A nanobody against an S4 domain protein from Anaerococcus

The surface covered by this nanobody consisted of strands from the latter part of the target, an S4 domain protein from Anaerococcus, together with the end of an early helix and the loop after it. All structures and outcomes described here were computed, and none was checked by experiment.

The target sequence was: MRLDNLVSEFVNLSRSKAQTLIKRRLIKVNYQIIDNPSKIVEENSLISIRREGRFIFDKVIGKSKKDNYHIEYRKYK

The starting nanobody was: QVQLVESGGGSVQAGGSLRLSCAASGSIASLGTVAWFRQAPGKGREGVAVIHNGPIYADAVKGRFTISQDNAKNTLYLQMNSLKPEDTAMYYCAAIEHHISSKGWNTPEYYAYWGQGTQVTVSS

The predicted pose of the binder on its target:
């Protein structure tokens, strides 16, 4: 699952705006700053988004015909 | 376990309004995703509305239906205005503890908890 798609989903932003947040180094994946929007994020990873909270990407639960993954996730304070 | 109970269904003439309620037995705020589905005779269940980071609606109901949630009353609502005969269906509240992505919200198989449904009948 690409990081930019996850961030876009978690903060309800366009993928382009999510890429901007990632390039601004506002995102951590498993406690490490990741600034590559195309980073592949594995299931059960912790994604921290500055000022938005922490999220766990639990799993992919399905996929649309156009490569849109459907996911399950959790949000923390 | 979460139990969901829908109410507010009934018969109305075209152009009328109804407000559906979904009461949750547990804390609705602890559910990641809560949505409205409907099923017309001879058809599968289709998504109607969900609250995600704001409301998402099926195209057929945009501008006519409004979803809302009252955590203090532990209740999800669906305000249905300008009703059409095509809106005739059994309406269901569905939920799951985790968040479901904004893409895929309308897939019934992703939801763990379902109410019994409330019938909405719109006559011409």
């Amino acid at each position: 699952m690409r990081l930019d798609n996850l961030v876009s989903e978690f903060v309800n932003l366009s993928r382009s705006k999510a890429q901007t947040l990632i390039k601004r180094r506002l995102i951590k994946v498993n406690y490490q700053i990741i600034d590559n929007p195309s980073k592949i994020v594995e299931e059960n990873s912790l994604i921290s988004i500055r000022r938005e909270g922490r999220f766990i990407f639990d799993k992919v639960i399905g996929k649309s015909k156009k490569d849109n993954y459907h996911i399950e996730y959790r949000k923390y304070k | 376990q979460v139990q969901l109970v829908e109410s507010g269904g009934g018969s109305v003439q075209a152009g009328g309004s109804l407000r559906l309620s979904c009461a949750a037995s547990g804390s609705i705020a602890s559910l990641g995703t809560v949505a409205w589905f409907r099923q017309a005779p001879g058809k599968g269940r289709e998504g109607v509305a969900v609250i995600h980071n704001g409301p998402i609606y099926a195209d057929a109901v945009k501008g006519r239906f409004t979803i809302s949630q009252d955590n203090a009353k532990n209740t999800l609502y669906l305000q249905m205005n300008s009703l059409k005969p095509e809106d005739t269906a059994m309406y269901y509240c569905a939920a799951i503890e985790h968040h479901i992505s904004s893409k895929g919200w309308n897939t019934p198989e992703y939801y763990a908890y379902w109410g019994q449904g409330t019938q909405v009948t719109v006559s011409s």

Residues were numbered sequentially along each chain, without an antibody numbering scheme. In the starting model, the binder's CDR3 loop ran alongside the target's strand, pairing backbone to backbone with its Ile71 and Tyr73, while CDR2 lay near the target's Glu9 and Asn12. Each trial altered the baseline, meaning the best design up to that point.

The first trial made p.Ile96Gly in CDR3, where the isoleucine had only grazed the target's Glu72. With this mutation, predicted affinity rose greatly, and the variant became the baseline. Glycine made no steady contact, so no new bond at this position explained the gain. Removing a branched, nonpolar side chain beside an acid may have let the loop settle more comfortably.

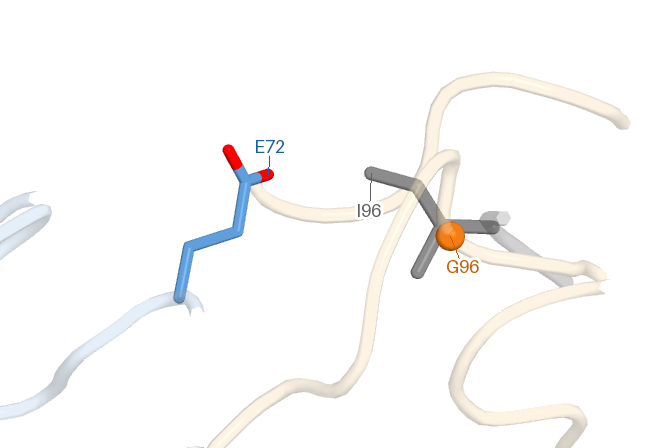
The site of p.Ile96Gly near the target's Glu72, with the old side chain in gray, the new one in orange and target residues in blue. Throughout, dashed lines are the polar contacts of just the one model drawn; the text counts only contacts that most of the models share.

In p.Lys103Asp, an acid replaced a CDR3 lysine that lightly touched the target's Glu9, Tyr69 and His70. Under this change, computed affinity held steady, and the baseline stayed. The aspartate hydrogen-bonded to the target's Ser64 and, through its backbone, to His70. These gains may have been offset by its nearness to the like-charged Glu9 and by packing lost at binder positions 98 and 101.

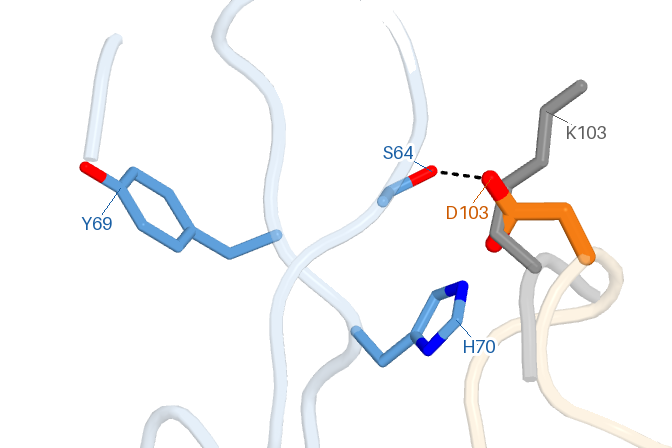
The p.Lys103Asp site with the target's Ser64, Tyr69 and His70.

Next came p.Ser101Arg. This CDR3 serine packed against the target's Glu9 and Ile71, and bonded to the Ile71 backbone through both its own backbone and its hydroxyl. Judged against the baseline, the variant's predicted hold was far looser. No reliable binding arrangement emerged, which suggested that a long, charged side chain could not fit where the two backbones met.

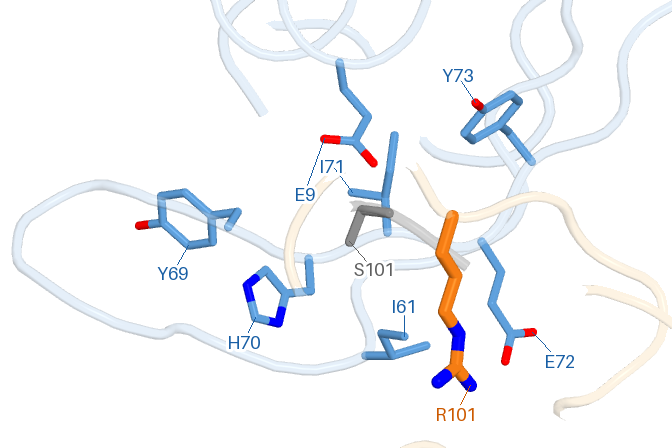
The p.Ser101Arg site with target residues including Glu9, His70 and Ile71.

One trial combined p.Asn53Trp, p.His99Met and p.Ser101Leu. Asn53 in CDR2 rested on the target's Asn12, His99 in CDR3 paired with the backbone of the target's Tyr73 and packed against Tyr73 and Arg74, and Ser101 held Ile71 as before. When assessed, this binder was predicted to underperform the baseline by a wide margin. It could not be placed on the target with confidence. Crowding at position 101 was plausible, but the mutations could not be separated.

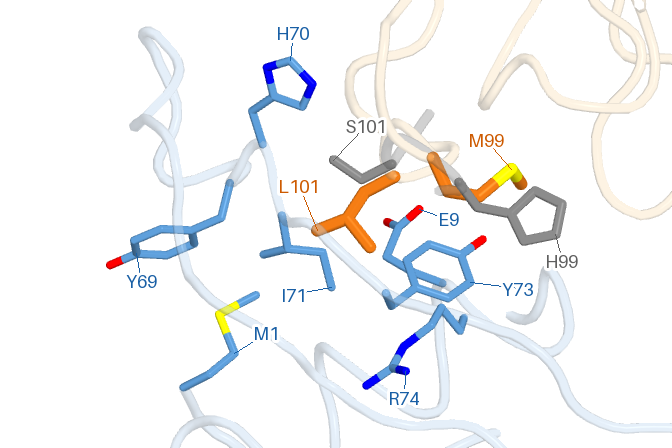
The p.Ser101Leu and p.His99Met sites with target residues including Glu9, Ile71, Tyr73 and Arg74.

The binder's Asn53, lying against the target's Asn12, was then changed alone by p.Asn53Asp. In this case affinity was expected to stay put, and asparagine was retained. The similarly shaped aspartate kept the packing, which probably explained the tolerance, although the binder's His52 lost its hydrogen bond to the target's Tyr73.

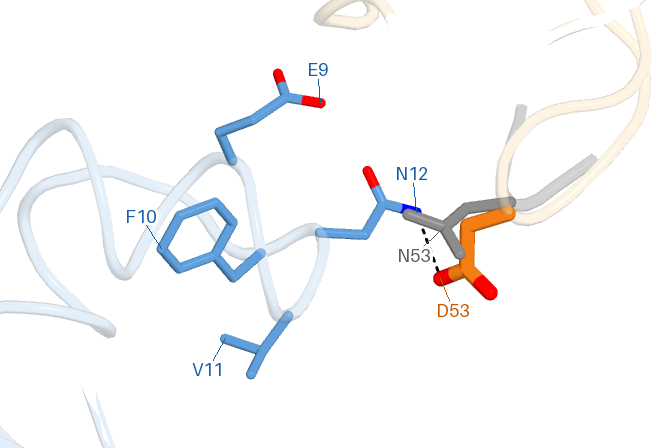
The p.Asn53Asp site with the target's Glu9, Phe10, Val11 and Asn12.

Another trial joined p.His52Phe in CDR2 with p.Ile100Leu and p.Ser102Asn in CDR3. His52 hydrogen-bonded to the target's Glu9 and Tyr73, Ile100 packed on its Ile61, and Ser102 bonded to its Glu9 through both backbone and side chain. Under these mutations, predicted affinity went down sharply. Phe52 made no steady contact, Leu100 merely brushed the strands, and Asn102 kept the backbone bond but turned its side chain to the target's Asn12. Poorer hydrogen bonding around Glu9 may have contributed, though no single mutation could be blamed.

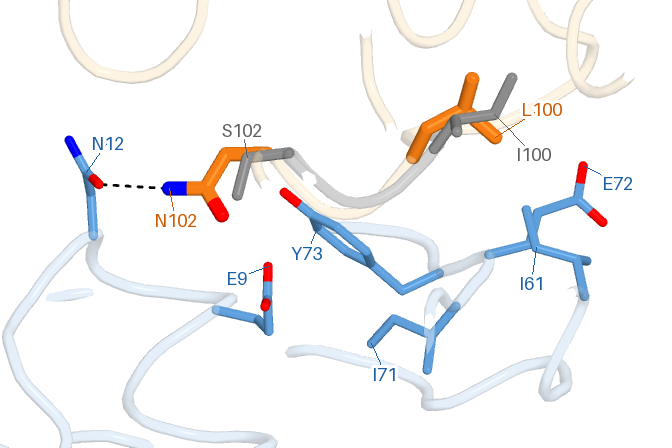
The p.Ile100Leu and p.Ser102Asn sites with target residues including Glu9, Asn12 and Ile61.

The mutation p.Gly104Ser added a small side chain to a CDR3 glycine that just reached the target's His70. Compared with the baseline, the modelled grip was much weaker. The complex had no dependable arrangement. Glycine allows backbone angles and close approaches that other residues do not, and the loop may have needed either here.

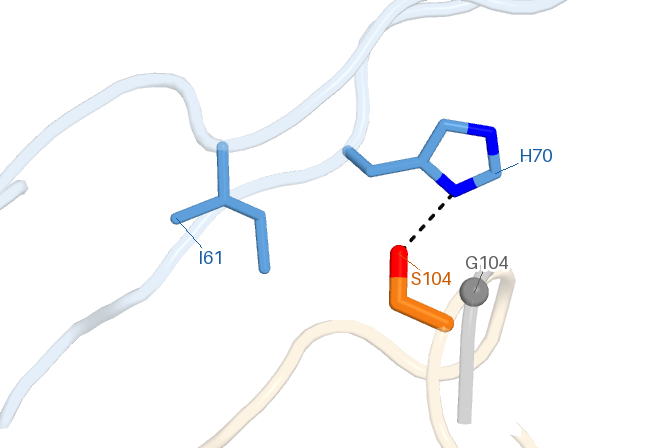
The p.Gly104Ser site with the target's Ile61 and His70.

The CDR3 mutations p.Gly96His, p.His98Arg and p.Thr107Ile were made together. Gly96 and Thr107 had no steady target contacts, while His98 packed against the target's Glu72 and Arg74. On assessment, the binder was predicted to outperform the baseline, and all three mutations were carried forward. His96 packed on and hydrogen-bonded to the target's Glu72, and Arg98 formed a salt bridge with its Asp58, despite lying near the positive Arg74. Ile107 grazed the target's His70, and the binder's Lys103 gained packing on Asn68. Polar partners for the two acids were a likely benefit, though the credit belonged to the set. Position 96 evidently had room for a side chain of suitable shape and polarity.

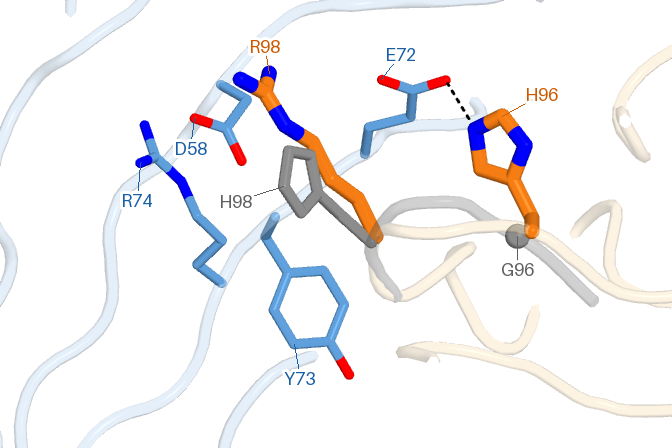
The p.His98Arg and p.Gly96His sites with the target's Asp58, Glu72, Tyr73 and Arg74.

With p.Ser101Tyr, an aromatic ring replaced the serine that touched the target's Glu9 and bonded to its Ile71 backbone. Affinity was expected to decrease greatly, and the baseline stood. Tyrosine preserved the backbone pairing and added packing on the target's His70, but the side-chain bond to Ile71 disappeared. The binder's Lys103 also let go of Asn68, and its His96 stopped packing on Glu72, suggesting that the ring had displaced the loop.

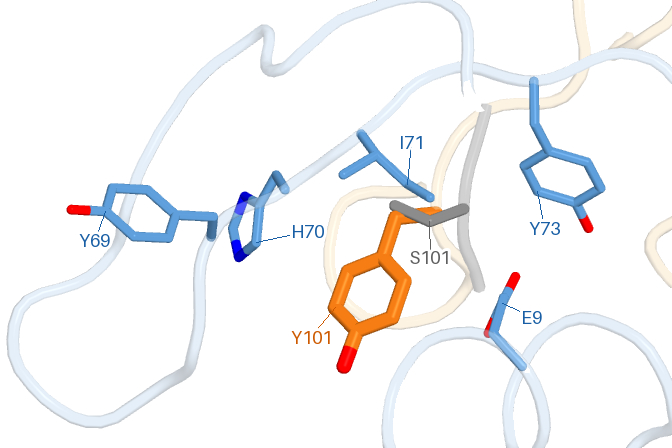
The p.Ser101Tyr site with target residues including Glu9, His70 and Ile71.

The mutation p.Ile100Val shortened a side chain that, in this baseline, lightly touched the target's Ile61, Ile71 and Tyr73. Under it, computed affinity went down, so isoleucine stayed. Valine still brushed both target isoleucines but no longer reached Tyr73, and the binder's His96 lost its packing on Glu72. Even light nonpolar contact may have helped to seat the loop.

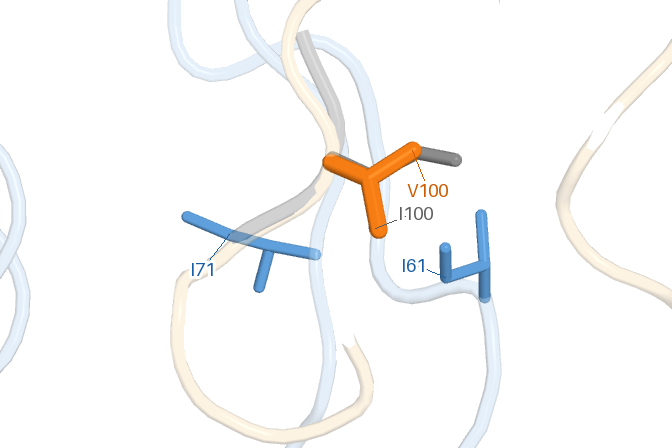
The p.Ile100Val site with the target's Ile61 and Ile71.

In CDR2, p.Pro55Ile replaced a proline that had no steady contact with the target. Judged against the baseline, the variant's predicted hold was firmer, and it became the new baseline. Isoleucine made no steady contact either, but its neighbors changed partners. The binder's Asn53 gained a backbone hydrogen bond to the target's Asn12 and packing on Tyr73, while its His52 gave up the bonds to Glu9 and Tyr73. Releasing proline's constraint on the backbone probably let CDR2 sit differently.

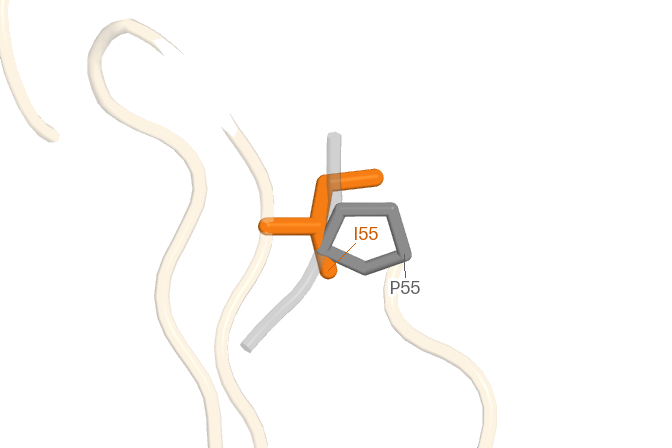
The p.Pro55Ile site, with no target residue near enough to be drawn.

The trial of p.Ile107Arg put a charge in place of an isoleucine that skimmed the target's His70. When assessed, the binder was predicted to perform like the baseline, which was kept. Arginine made only glancing contact with the target's Ser64 and His70, as might be expected of a peripheral position. The binder's His96 again lost its packing on Glu72, so that loss alone did not seem to be costly.

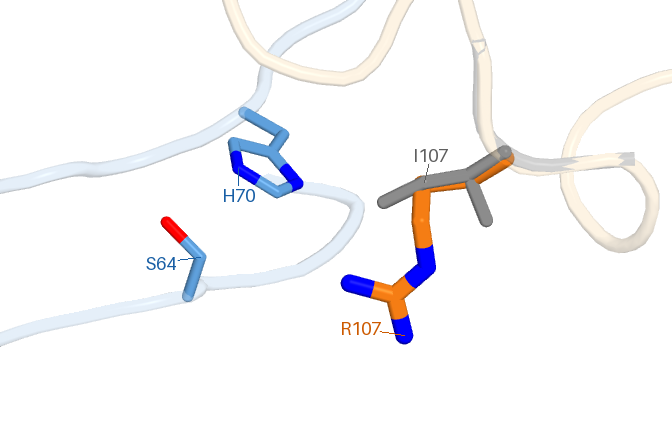
The p.Ile107Arg site with the target's Ser64 and His70.

A further trial combined p.Asn53Arg, p.Ser101Asn and p.Tyr110Trp. Asn53 by then hydrogen-bonded to the target's Phe10 backbone, Asn12, Tyr73 and Lys75, and Ser101 still bonded to Ile71. Tyr110 in CDR3 packed on the target's Ile61 and His70 and hydrogen-bonded to the latter. With these changes, affinity was expected to fall steeply. Of the asparagine's hydrogen bonds, Arg53 kept only the one to Phe10, and it packed on the target's Phe55 and Tyr73 close to the like-charged Lys75. Asn101 retained the bonds to Ile71 and added one to the target's Tyr69 backbone, but the binder's Lys103 left Asn68. Trp110 packed without the hydrogen bond. Any of the three could have been responsible.

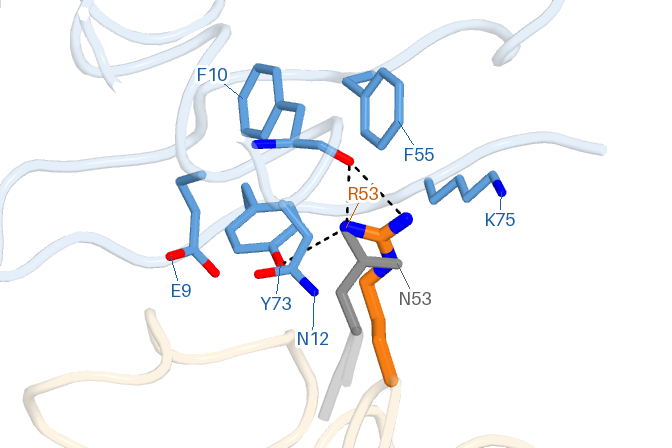
The p.Asn53Arg site with target residues including Phe10, Phe55, Tyr73 and Lys75.

Then p.Tyr110Trp was tried alone, replacing the tyrosine that lay on the target's Ile61 and bonded to its His70. Under this mutation, predicted affinity dropped heavily. Tryptophan packed on the target's Ile61 and Gly62 and lost its hold on His70. The larger ring apparently fitted poorly, and this mutation could have accounted for the preceding result by itself.

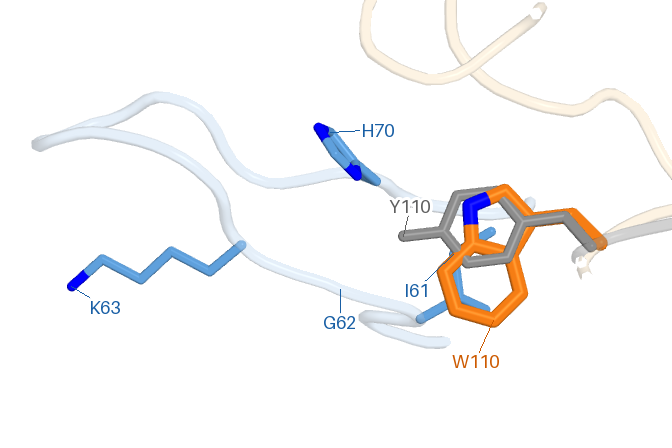
The p.Tyr110Trp site with the target's Ile61, Gly62, Lys63 and His70.

In p.Gly104Lys, a long, charged side chain replaced the glycine at the fringe of the target's His70. Relative to the baseline, the modelled hold was far looser. As with serine, no trustworthy arrangement was found. Similar results from such different residues pointed to a need for glycine itself.

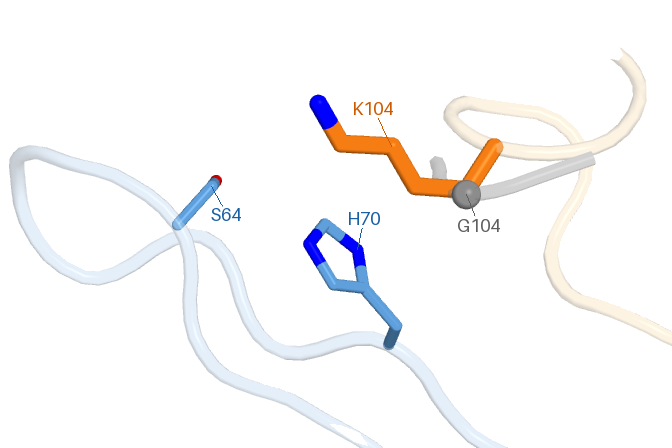
The p.Gly104Lys site with the target's Ser64 and His70.

The mutation p.Tyr110Leu removed both the ring and the hydroxyl that met the target's Ile61 and His70. On assessment, the binder was predicted to underperform the baseline, though by less than the tryptophan variant. Leucine packed on both residues, and the binder's Ile100 and Ile107 gained packing on Ile61 and His70, respectively. The hydrogen bond was absent, as with tryptophan, suggesting that nonpolar contact alone could not replace it.

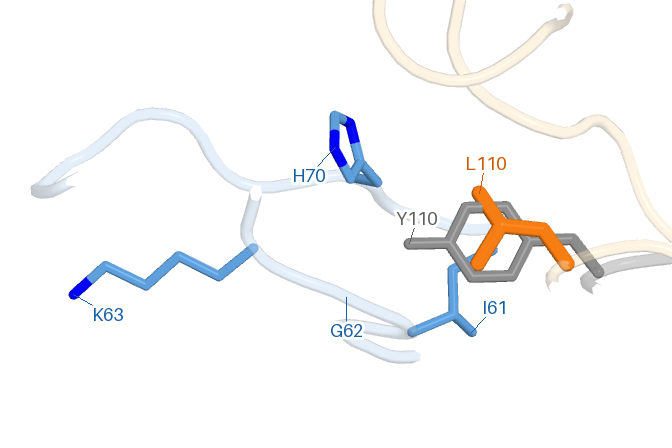
The p.Tyr110Leu site with the target's Ile61, Gly62, Lys63 and His70.

With p.Ser101Ile, a branched, nonpolar residue replaced the serine lodged against the target's Glu9 and Ile71. Affinity was expected to decrease, although less severely than with arginine or tyrosine. Isoleucine kept the backbone pairing and packed on the target's His70 as well, but lacked the side-chain hydrogen bond, and the binder's Lys103 again lost Asn68. Serine's small size and its hydroxyl probably both mattered.

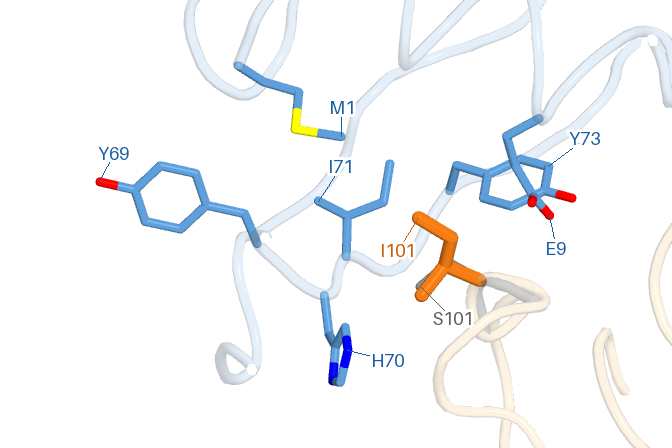
The p.Ser101Ile site with target residues including Glu9, His70 and Ile71.

The mutation p.His99Phe exchanged rings at the residue that paired with the target's Tyr73 backbone and packed on Tyr73 and Arg74. Under it, computed affinity held steady, and histidine was retained. Phenylalanine preserved these contacts and also reached the target's Lys75. The position seemed to supply a backbone bond and a flat packing surface, which either ring could provide.

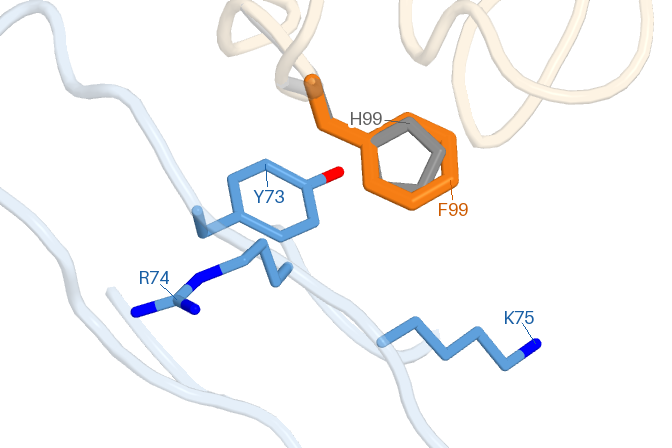
The p.His99Phe site with the target's Tyr73, Arg74 and Lys75.

The best design overall was the baseline established by p.Pro55Ile, which differed from the start by p.Pro55Ile, p.Ile96His, p.His98Arg and p.Thr107Ile. It was predicted to bind far better than the starting nanobody, and its interface was modelled with confidence.

Its sequence was: QVQLVESGGGSVQAGGSLRLSCAASGSIASLGTVAWFRQAPGKGREGVAVIHNGIIYADAVKGRFTISQDNAKNTLYLQMNSLKPEDTAMYYCAAHERHISSKGWNIPEYYAYWGQGTQVTVSS

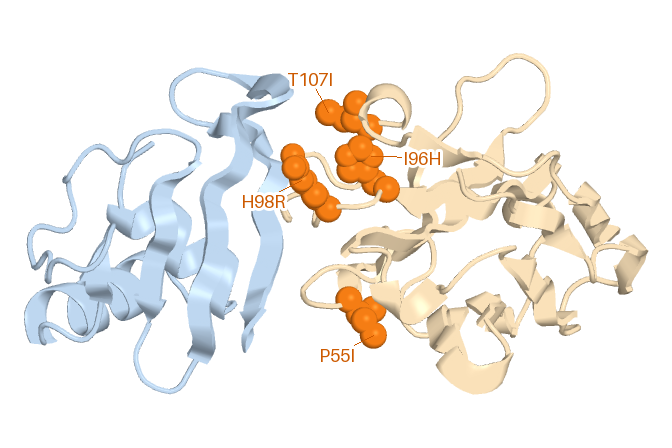
The whole final complex, with the target in pale blue, the binder in pale orange and the side chains that differ from the start as orange spheres.

The predictions favored a binder whose CDR3 paired with the target's strand, position 99 meeting Tyr73 and position 101 meeting Ile71. On the binder, they favored serine at 101, glycine at 104, isoleucine over valine at 100, and a tyrosine at 110 that could both cover the target's Ile61 and bond to its His70. The target's acids were met by polar partners, with Ser102 at Glu9, His96 at Glu72 and Arg98 bridging Asp58 and Glu72, although these were never tested singly. In CDR2, isoleucine was favored over proline at 55, with Asn53 bonding to the target's Phe10, Asn12, Tyr73 and Lys75. There was latitude for either ring tried at binder position 99, either charge at 103, and isoleucine or arginine at 107. The changes to avoid, according to the predictions, were extra bulk at 101, a side chain at 104, and replacements at 110 that gave up the hydrogen bond to His70.